# Side-chain substitutions at an antibody interface with protocadherin gamma-C4

The target was a cadherin domain of human protocadherin gamma-C4, a neuronal cell-adhesion protein.

Target sequence: PGSLCPQALPPSVGAGHLITKVTAVDLDSGYNAWVSYQLLEAPDPSLFAVSRYAGEVRTAVPIPADLPPQKLVIVVKDSGSPPLSTSVTLLVSLEEDTHPVVPDL

The site spanned several strands and their adjoining loops. It combined charged side chains, an exposed tyrosine and small nonpolar patches. The binder was an antibody Fv, and numbering is sequential along each chain.

Starting design: VH: QVQLVQSGAEVKKPGASVKVSCKGSGYTFALYDTHWVRQAPGQRLEWIGEIAPKEGITKYNQKFKGRVTLTVDISASTAYMELSSLRSEDTAVYYCARDYNLGVVLSFIWGQGTLVTVSS VL: DVVMTQSPLSLPVTPGEPASISCRSSQSLQDFPGSSNLNWYLQKPGQSPQLLIYGASKRYSGVPDRFSGSGSGTDFTLKISRVEAEDVGVYYCMQDEFLTVTFGQGTKVEIK

Predicted complex (target, then binder):
Amino acid sequence: PGSLCPQALPPSVGAGHLITKVTAVDLDSGYNAWVSYQLLEAPDPSLFAVSRYAGEVRTAVPIPADLPPQKLVIVVKDSGSPPLSTSVTLLVSLEEDTHPVVPDL
Amino acid sequence: QVQLVQSGAEVKKPGASVKVSCKGSGYTFALYDTHWVRQAPGQRLEWIGEIAPKEGITKYNQKFKGRVTLTVDISASTAYMELSSLRSEDTAVYYCARDYNLGVVLSFIWGQGTLVTVSS
Amino acid sequence: DVVMTQSPLSLPVTPGEPASISCRSSQSLQDFPGSSNLNWYLQKPGQSPQLLIYGASKRYSGVPDRFSGSGSGTDFTLKISRVEAEDVGVYYCMQDEFLTVTFGQGTKVEIK
């Protein structure tokens, strides 16, 4: 909780691409209570979607080729009274293209 | 741009069911939950529930559990709310809304509303 | 369940004058870290609600700066520094902290 989790994206990724899944197991899940996931912070939250109950973090739109690193904070809450919550931080960055320069002939 | 367009007004008798549709456009429908909220005449807004389209996961306001069913058709980018065993107090405008994370807070982008009238 | 209570329920105003609306929740809406999951919506006559304030104090894009929100925990306030004719309608507070969504009763703002 609170630690950075690096995530790399391929360049030119489209909408709906799975970045990672935050799982209830990592956050004391395994009981019948509802657990929800919410994007708390992002430099550009319009680029990302977090499924409320599955914890899937996906691109919401095609990603710009020059995207600077994105620090995403995901809040996880249980259904207790009061709810317990924690956060997970993801660092999303574009994968550098390191293969040789090959002209698209 | 994001738009939610709902089906037309309905008149129903007590005991019947109603199914309201909500077609989303301008966004990837499967990535966002659809919420349903109603407003009876002169009354507060009342949350009915939500559905996560990709997983089909639903969450209902306990007041409506057992009478409401939320479904989606992802290929048609359409969400549905069905309310059964209608009573006169179910007369209301029913709104669909798409959630949108504004950093820390759930916010809604709303459809135009669908009037459901329940009368004998 | 969280109960949201607004006051006043009816607020006649003179254009150019300030207005203030209170919202109380039955449970703390304090969120991680230090923000409150409280929204304000305006529903103009014949329209769907529109977002004004989120996170208790943050103005949504395009909302005039005469609208401001404050408060934390259980007590929240929406202020309009100078009411304009276009500001009439019903104002709602909304919470989304407890995996359910709850609205206040609404405050009808009208020109007197």
């Amino acid at each position: 909780p609170g630690s950075l989790c690096p995530q790399a994206l391929p360049p030119s990724v489209g909408a709906g691409h799975l970045i990672t899944k935050v799982t209830a197991v990592d956050l004391d899940s395994g009981y019948n209570a509802w657990v929800s996931y919410q994007l708390l912070e992002a430099p550009d939250p319009s680029l990302f979607a977090v499924s409320r109950y599955a914890g899937e973090v996906r691109t919401a739109v095609p990603i710009p080729a020059d995207l600077p690193p994105q620090k995403l904070v995901i809040v996880v809450k249980d259904s207790g009274s009061p709810p317990l919550s924690t956060s997970v931080t993801l660092l999303v960055s574009l994968e550098e293209d390191t293969h040789p320069v090959v002209p698209d002939l | 741009q994001v738009q939610l367009v709902q089906s037309g007004a309905e008149v129903k008798k007590p005991g019947a069911s109603v199914k309201v549709s909500c077609k989303g456009s301008g966004y990837t429908f499967a990535l966002y939950d659809t919420h349903w909220v109603r407003q009876a005449p002169g009354q507060r807004l009342e949350w009915i529930g939500e559905i996560a389209p990709k997983e089909g996961i639903t969450k209902y306001n306990q007041k409506f559990k057992g009478r409401v069913t939320l479904t989606v058709d992802i290929s048609a980018s359409t969400a549905y709310m069905e309310l059964s065993s209608l009573r006169s107090e179910d007369t209301a405008v029913y709104y669909c809304a798409r959630d949108y994370n504004l950093g820390v807070v759930l916010s809604f982008i709303w459809g135009q509303g669908t009037l459901v009238t329940v009368s004998s | 369940d969280v109960v949201m209570t607004q006051s006043p329920l009816s607020l006649p105003v003179t254009p150019g004058e300030p207005a203030s609306i209170s919202c109380r929740s039955s449970q703390s809406l304090q969120d991680f870290p230090g923000s409150s999951n409280l929204n304000w919506y305006l529903q103009k006559p014949g329209q769907s609600p529109q977002l004004l304030i989120y996170g208790a104090s943050k103005r949504y894009s395009g909302v005039p700066d005469r609208f401001s929100g404050s408060g934390s925990g259980t007590d929240f306030t929406l202020k309009i520094s100078r009411v304009e004719a276009e500001d009439v309608g019903v104002y709602y507070c909304m919470q989304d902290e407890f995996l359910t969504v709850t609205f206040g009763q609404g405050t009808k703002v009208e020109i007197k």

All structures were computed, and every effect on binding was estimated from those models rather than measured. Each step made a substitution in the incumbent, the best design so far, and was compared with it.

## The target's Y53 loop and the light-chain surface

In step 1, heavy-chain E50D in CDR-H2 was predicted to be tolerated. The shorter acid kept the salt bridge to target R52 and the hydrogen bond to target Y53, although it no longer lay against that tyrosine. The carboxylate appeared to matter more than its reach, and the starting design remained the incumbent.

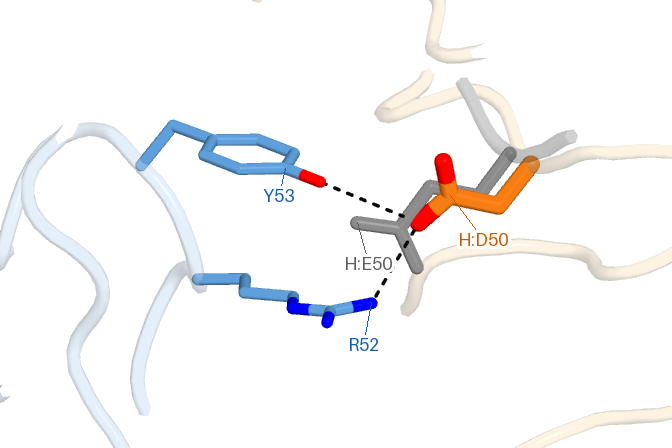
Heavy-chain E50D beside target R52 and Y53, with the old side chain in gray, the new one in orange and target residues in blue. These views use one predicted model apiece and draw its polar contacts as dashes; only those that persist from model to model count as bonds in the text.

Step 2, light-chain F32Y in CDR-L1, left the ranking essentially unchanged. Phenylalanine had rested against target L40 and S87, whereas tyrosine retained only S87. The added hydroxyl brought no evident benefit and was not kept.

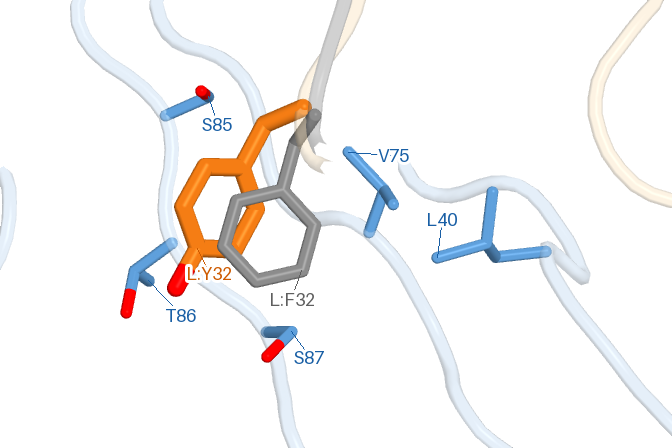
Light-chain F32Y near target L40, V75 and S87.

Light-chain E97Y in CDR-L3 ranked better in step 3 and was carried forward. The glutamate's salt bridge to target K77 gave way to aromatic packing against target K77 and P83. Light-chain D31 already paired with that lysine, so a ring covering nonpolar surface may have been more useful than a second acid. Elsewhere, heavy-chain K54 gained a salt bridge to target E56, and light-chain F32 and F98 reached target V75 and P82, respectively.

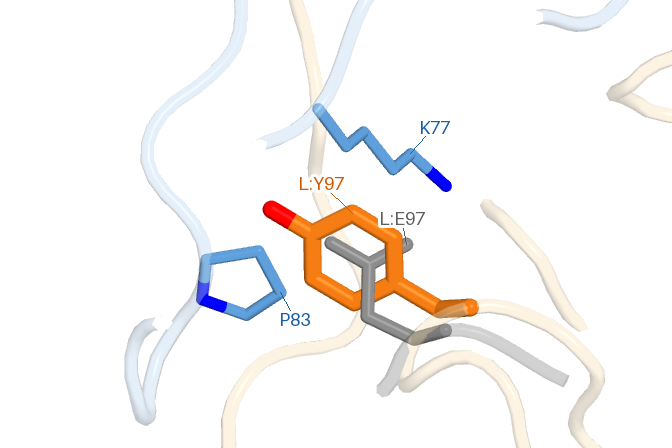
Light-chain E97Y with target K77 and P83.

## Loops facing the target's strands

Step 4 introduced heavy-chain N101F in CDR-H3, which was predicted to be damaging. Asparagine had only grazed target L39, while phenylalanine pressed against target Q38 and R52. However, heavy-chain K54 lost its salt bridge to target E56, and light-chain Y97 left target K77. The ring seemed to fit only by disturbing the wider interface.

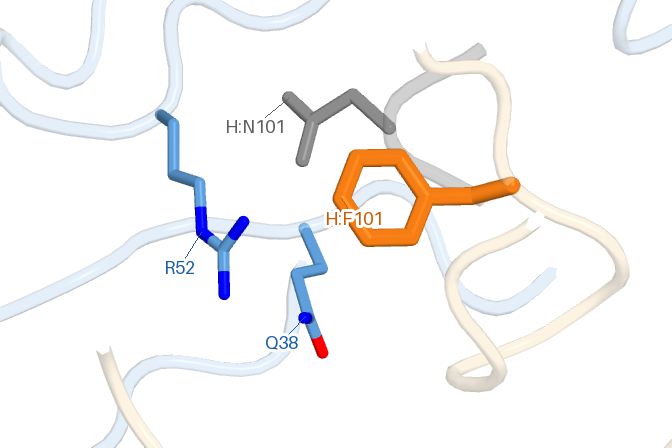
Heavy-chain N101F near target Q38 and R52, with the old binder superposed on the new pose.

With light-chain P33Y in CDR-L1, step 5 ranked worse. Proline had made no consistent target contact, whereas tyrosine met target V75 and hydrogen-bonded to target S87, including its backbone. Light-chain F32 shifted from target V75 to L84 and S85, and light-chain D31 lost its salt bridge to target K77. Proline restricts backbone motion and may have held the loop in place for that pairing.

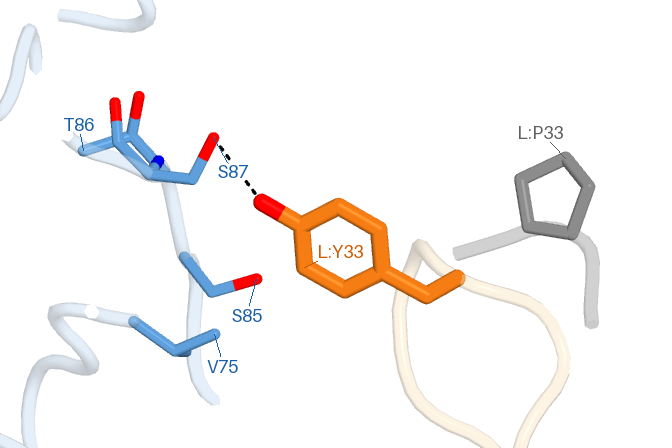
Light-chain P33Y beside target V75, S85, T86 and S87.

Heavy-chain E55D in CDR-H2, step 6, was predicted to be tolerated but was not adopted. Glutamate had leaned on target A54, which the shorter aspartate scarcely reached, suggesting that this contact contributed little.

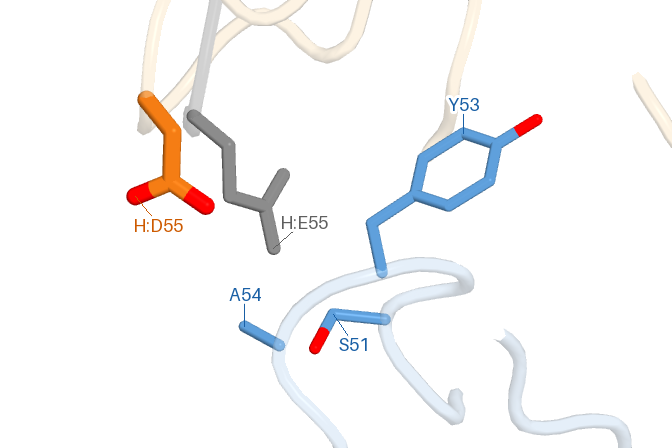
Heavy-chain E55D near target S51, Y53 and A54.

In step 7, heavy-chain N101Y ranked worse. In place of asparagine's faint contact with target L39, tyrosine lay against target Q38 and hydrogen-bonded to target R52. The contacts lost in step 4 disappeared again, as did that between light-chain F32 and target V75. The similar behavior of both rings pointed to bulk as the likely problem.

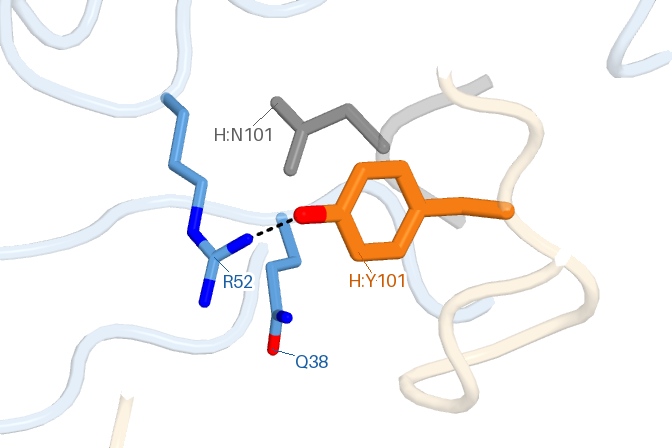
Heavy-chain N101Y with target Q38 and R52, the old binder overlaid on the new pose.

## The surroundings of target R58 and K77

Step 8 made heavy-chain L31D in CDR-H1, a substitution predicted to be damaging. Leucine had covered target A49, R58 and A60. Aspartate formed a salt bridge with target R58 but gave up that packing and sat near the negative charge of target E56. Lost nonpolar contact and repulsion probably outweighed the new ion pair.

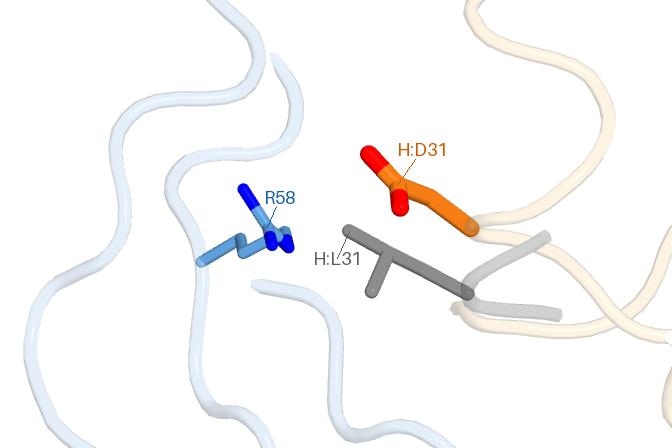
Heavy-chain L31D beside target R58, with the old binder superposed on the new pose.

Light-chain L99I in CDR-L3 ranked worse in step 9. Leucine had brushed target V35, S36, R52 and D78, while isoleucine settled against target S79, and heavy-chain K59 gained contact with target W34. These contacts did not explain the decline.

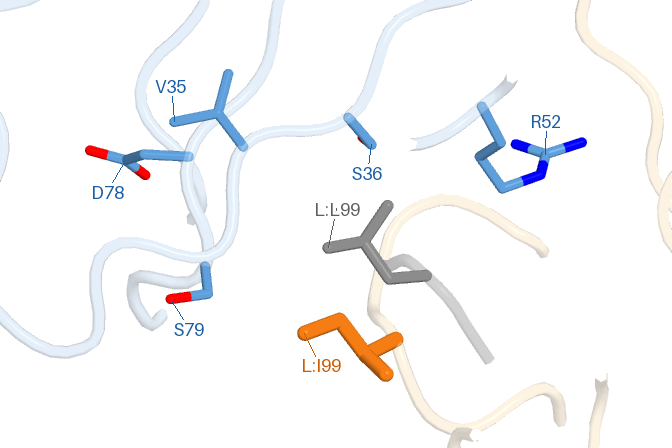
Light-chain L99I among target V35, S36, R52, D78 and S79.

Step 10, light-chain Y97F, ranked roughly level with the incumbent. Phenylalanine preserved the packing against target K77 and P83, which suggested that the ring, more than the hydroxyl, accounted for the gain in step 3. The incumbent kept its tyrosine.

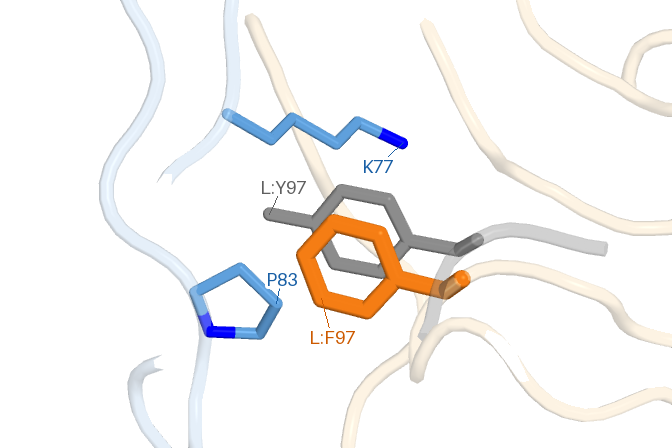
Light-chain Y97F with target K77 and P83.

In step 11, light-chain D31Y in CDR-L1 was predicted to be damaging. A salt bridge to target K77 became a ring contact, and light-chain Y97 lost its own contact with that lysine. Gains elsewhere, including a salt bridge from heavy-chain D33 to target R52, did not compensate. The lysine appeared better served by an acid and a ring than by two competing rings.

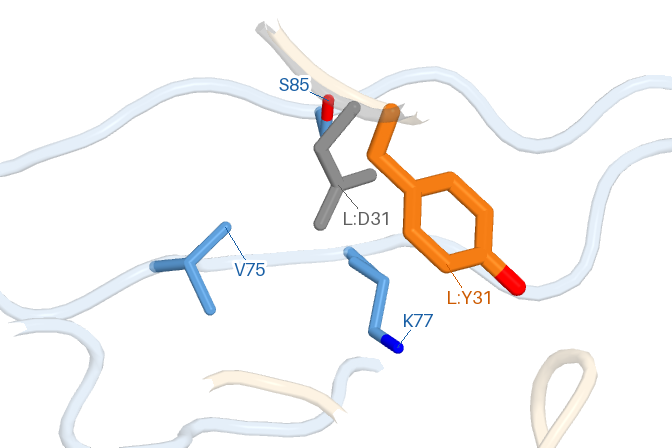
Light-chain D31Y near target V75, K77 and S85.

## Heavy-chain loops near target L39 and A49

Heavy-chain L102G in CDR-H3 ranked worse in step 12. Leucine had lacked a stable target contact, and glycine only skimmed target Q38 and L39. The contacts offered no explanation, although glycine may have made the loop too flexible.

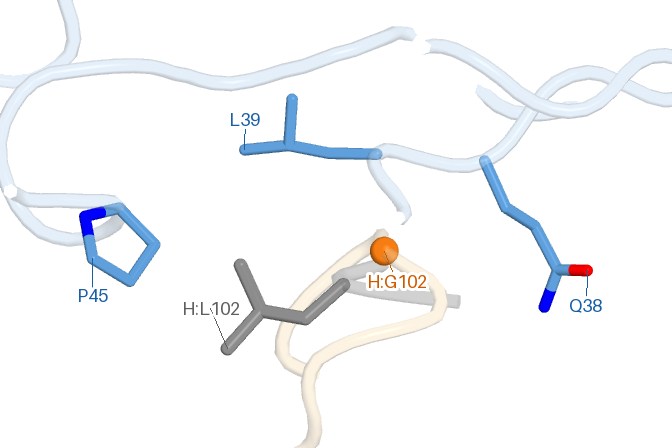
Heavy-chain L102G near target Q38, L39 and P45.

Step 13, the adjacent heavy-chain G103S, was also predicted to be damaging. Marginal contacts moved from target Q38 and L39 to L39 and L40, while light-chain D31 lost its salt bridge to target K77. Even a small side chain here may have altered how the Fv sat on the target.

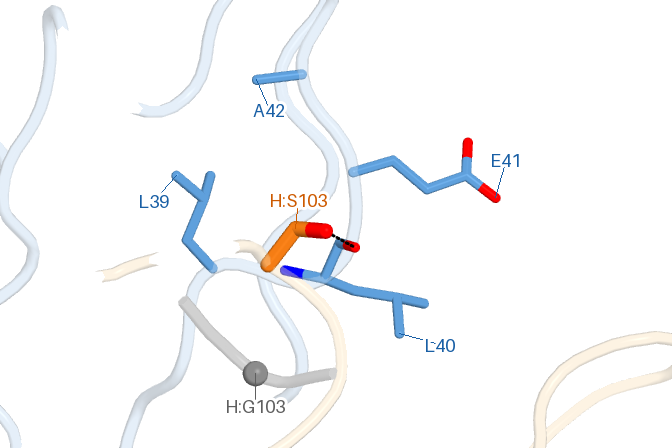
Heavy-chain G103S beside target L39, L40, E41 and A42, with the old binder overlaid on the new pose.

In step 14, heavy-chain Y32W in CDR-H1 was predicted to be advantageous and entered the incumbent. Both rings rested on target A49, so the contact changes lay elsewhere. Heavy-chain L102 gained a main-chain hydrogen bond with target L39 and contact with target P45. Heavy-chain E50 lost its salt bridge to target R52, and heavy-chain V104 left target L40. The larger indole may have helped seat CDR-H3 against the target strand.

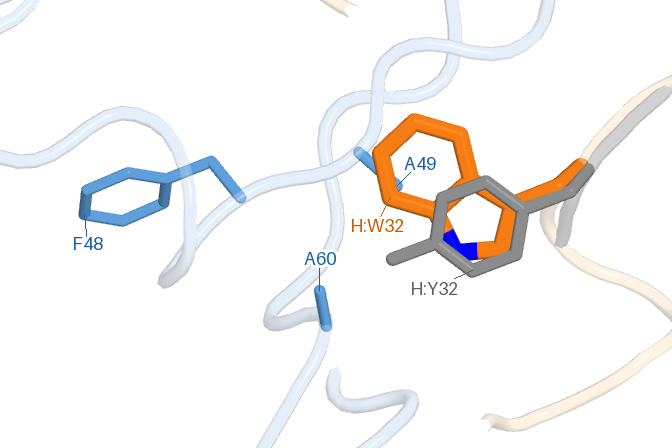
Heavy-chain Y32W with target F48, A49 and A60.

Step 15 repeated heavy-chain N101F in this new incumbent, and it ranked far worse. Asparagine now lay against target L39 and hydrogen-bonded to the backbone of target P45 and F48, bonds that a phenyl ring cannot supply. Phenylalanine again met target Q38 and R52, while heavy-chain L102 lost its new contacts and heavy-chain K54 lost its salt bridge. The penalty was plausibly larger than in step 4 because there was now a closer fit to disrupt.

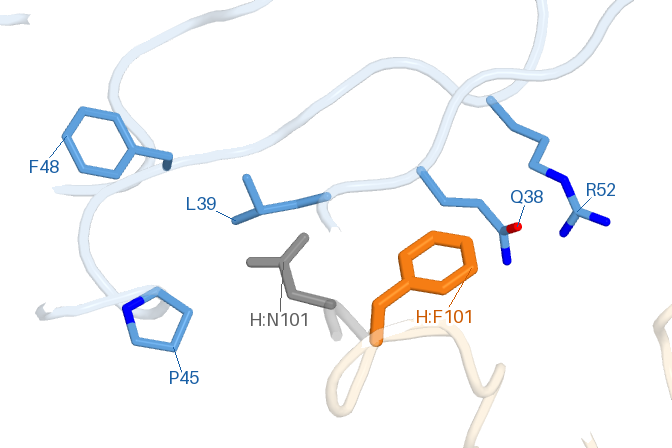
Heavy-chain N101F among target Q38, L39, P45, F48 and R52.

## The interface as a whole

The best design carried light-chain E97Y + heavy-chain Y32W. It ranked far better than the starting design, and its interface was predicted with moderate confidence.

Final design: VH: QVQLVQSGAEVKKPGASVKVSCKGSGYTFALWDTHWVRQAPGQRLEWIGEIAPKEGITKYNQKFKGRVTLTVDISASTAYMELSSLRSEDTAVYYCARDYNLGVVLSFIWGQGTLVTVSS VL: DVVMTQSPLSLPVTPGEPASISCRSSQSLQDFPGSSNLNWYLQKPGQSPQLLIYGASKRYSGVPDRFSGSGSGTDFTLKISRVEAEDVGVYYCMQDYFLTVTFGQGTKVEIK

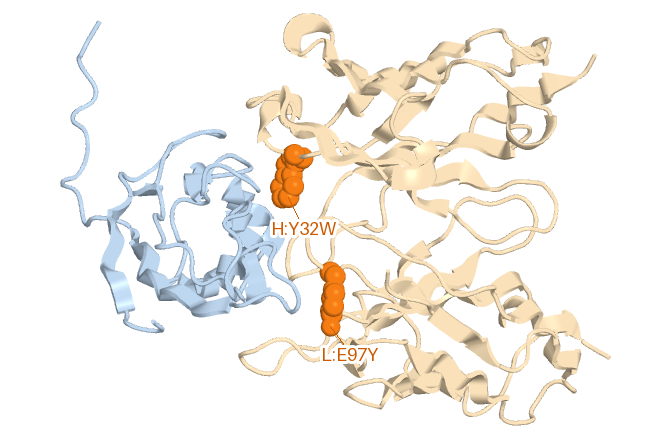
The final complex, with the target in pale blue, the binder in pale orange and side chains that differ from the start as orange spheres.

On the light chain, the predictions favored an acid at position 31 to pair with target K77 and an aromatic ring, tyrosine or phenylalanine, at position 97 against target P83. On the heavy chain, they favored nonpolar leucine at 31 and tryptophan at 32 over target A49, and accepted either acid at 50 beside target Y53. Heavy-chain N101, L102 and G103 were best retained, providing a compact amide and main-chain groups that hydrogen-bonded to the target backbone in the final model.

The predictions disfavored aromatic rings at heavy-chain 101 and light-chain 31 and 33, aspartate at heavy-chain 31, isoleucine at light-chain 99, glycine at heavy-chain 102 and serine at heavy-chain 103. Several of these added local contacts yet ranked worse, so the models favored keeping the existing fit of the loops over adding contact at any single position.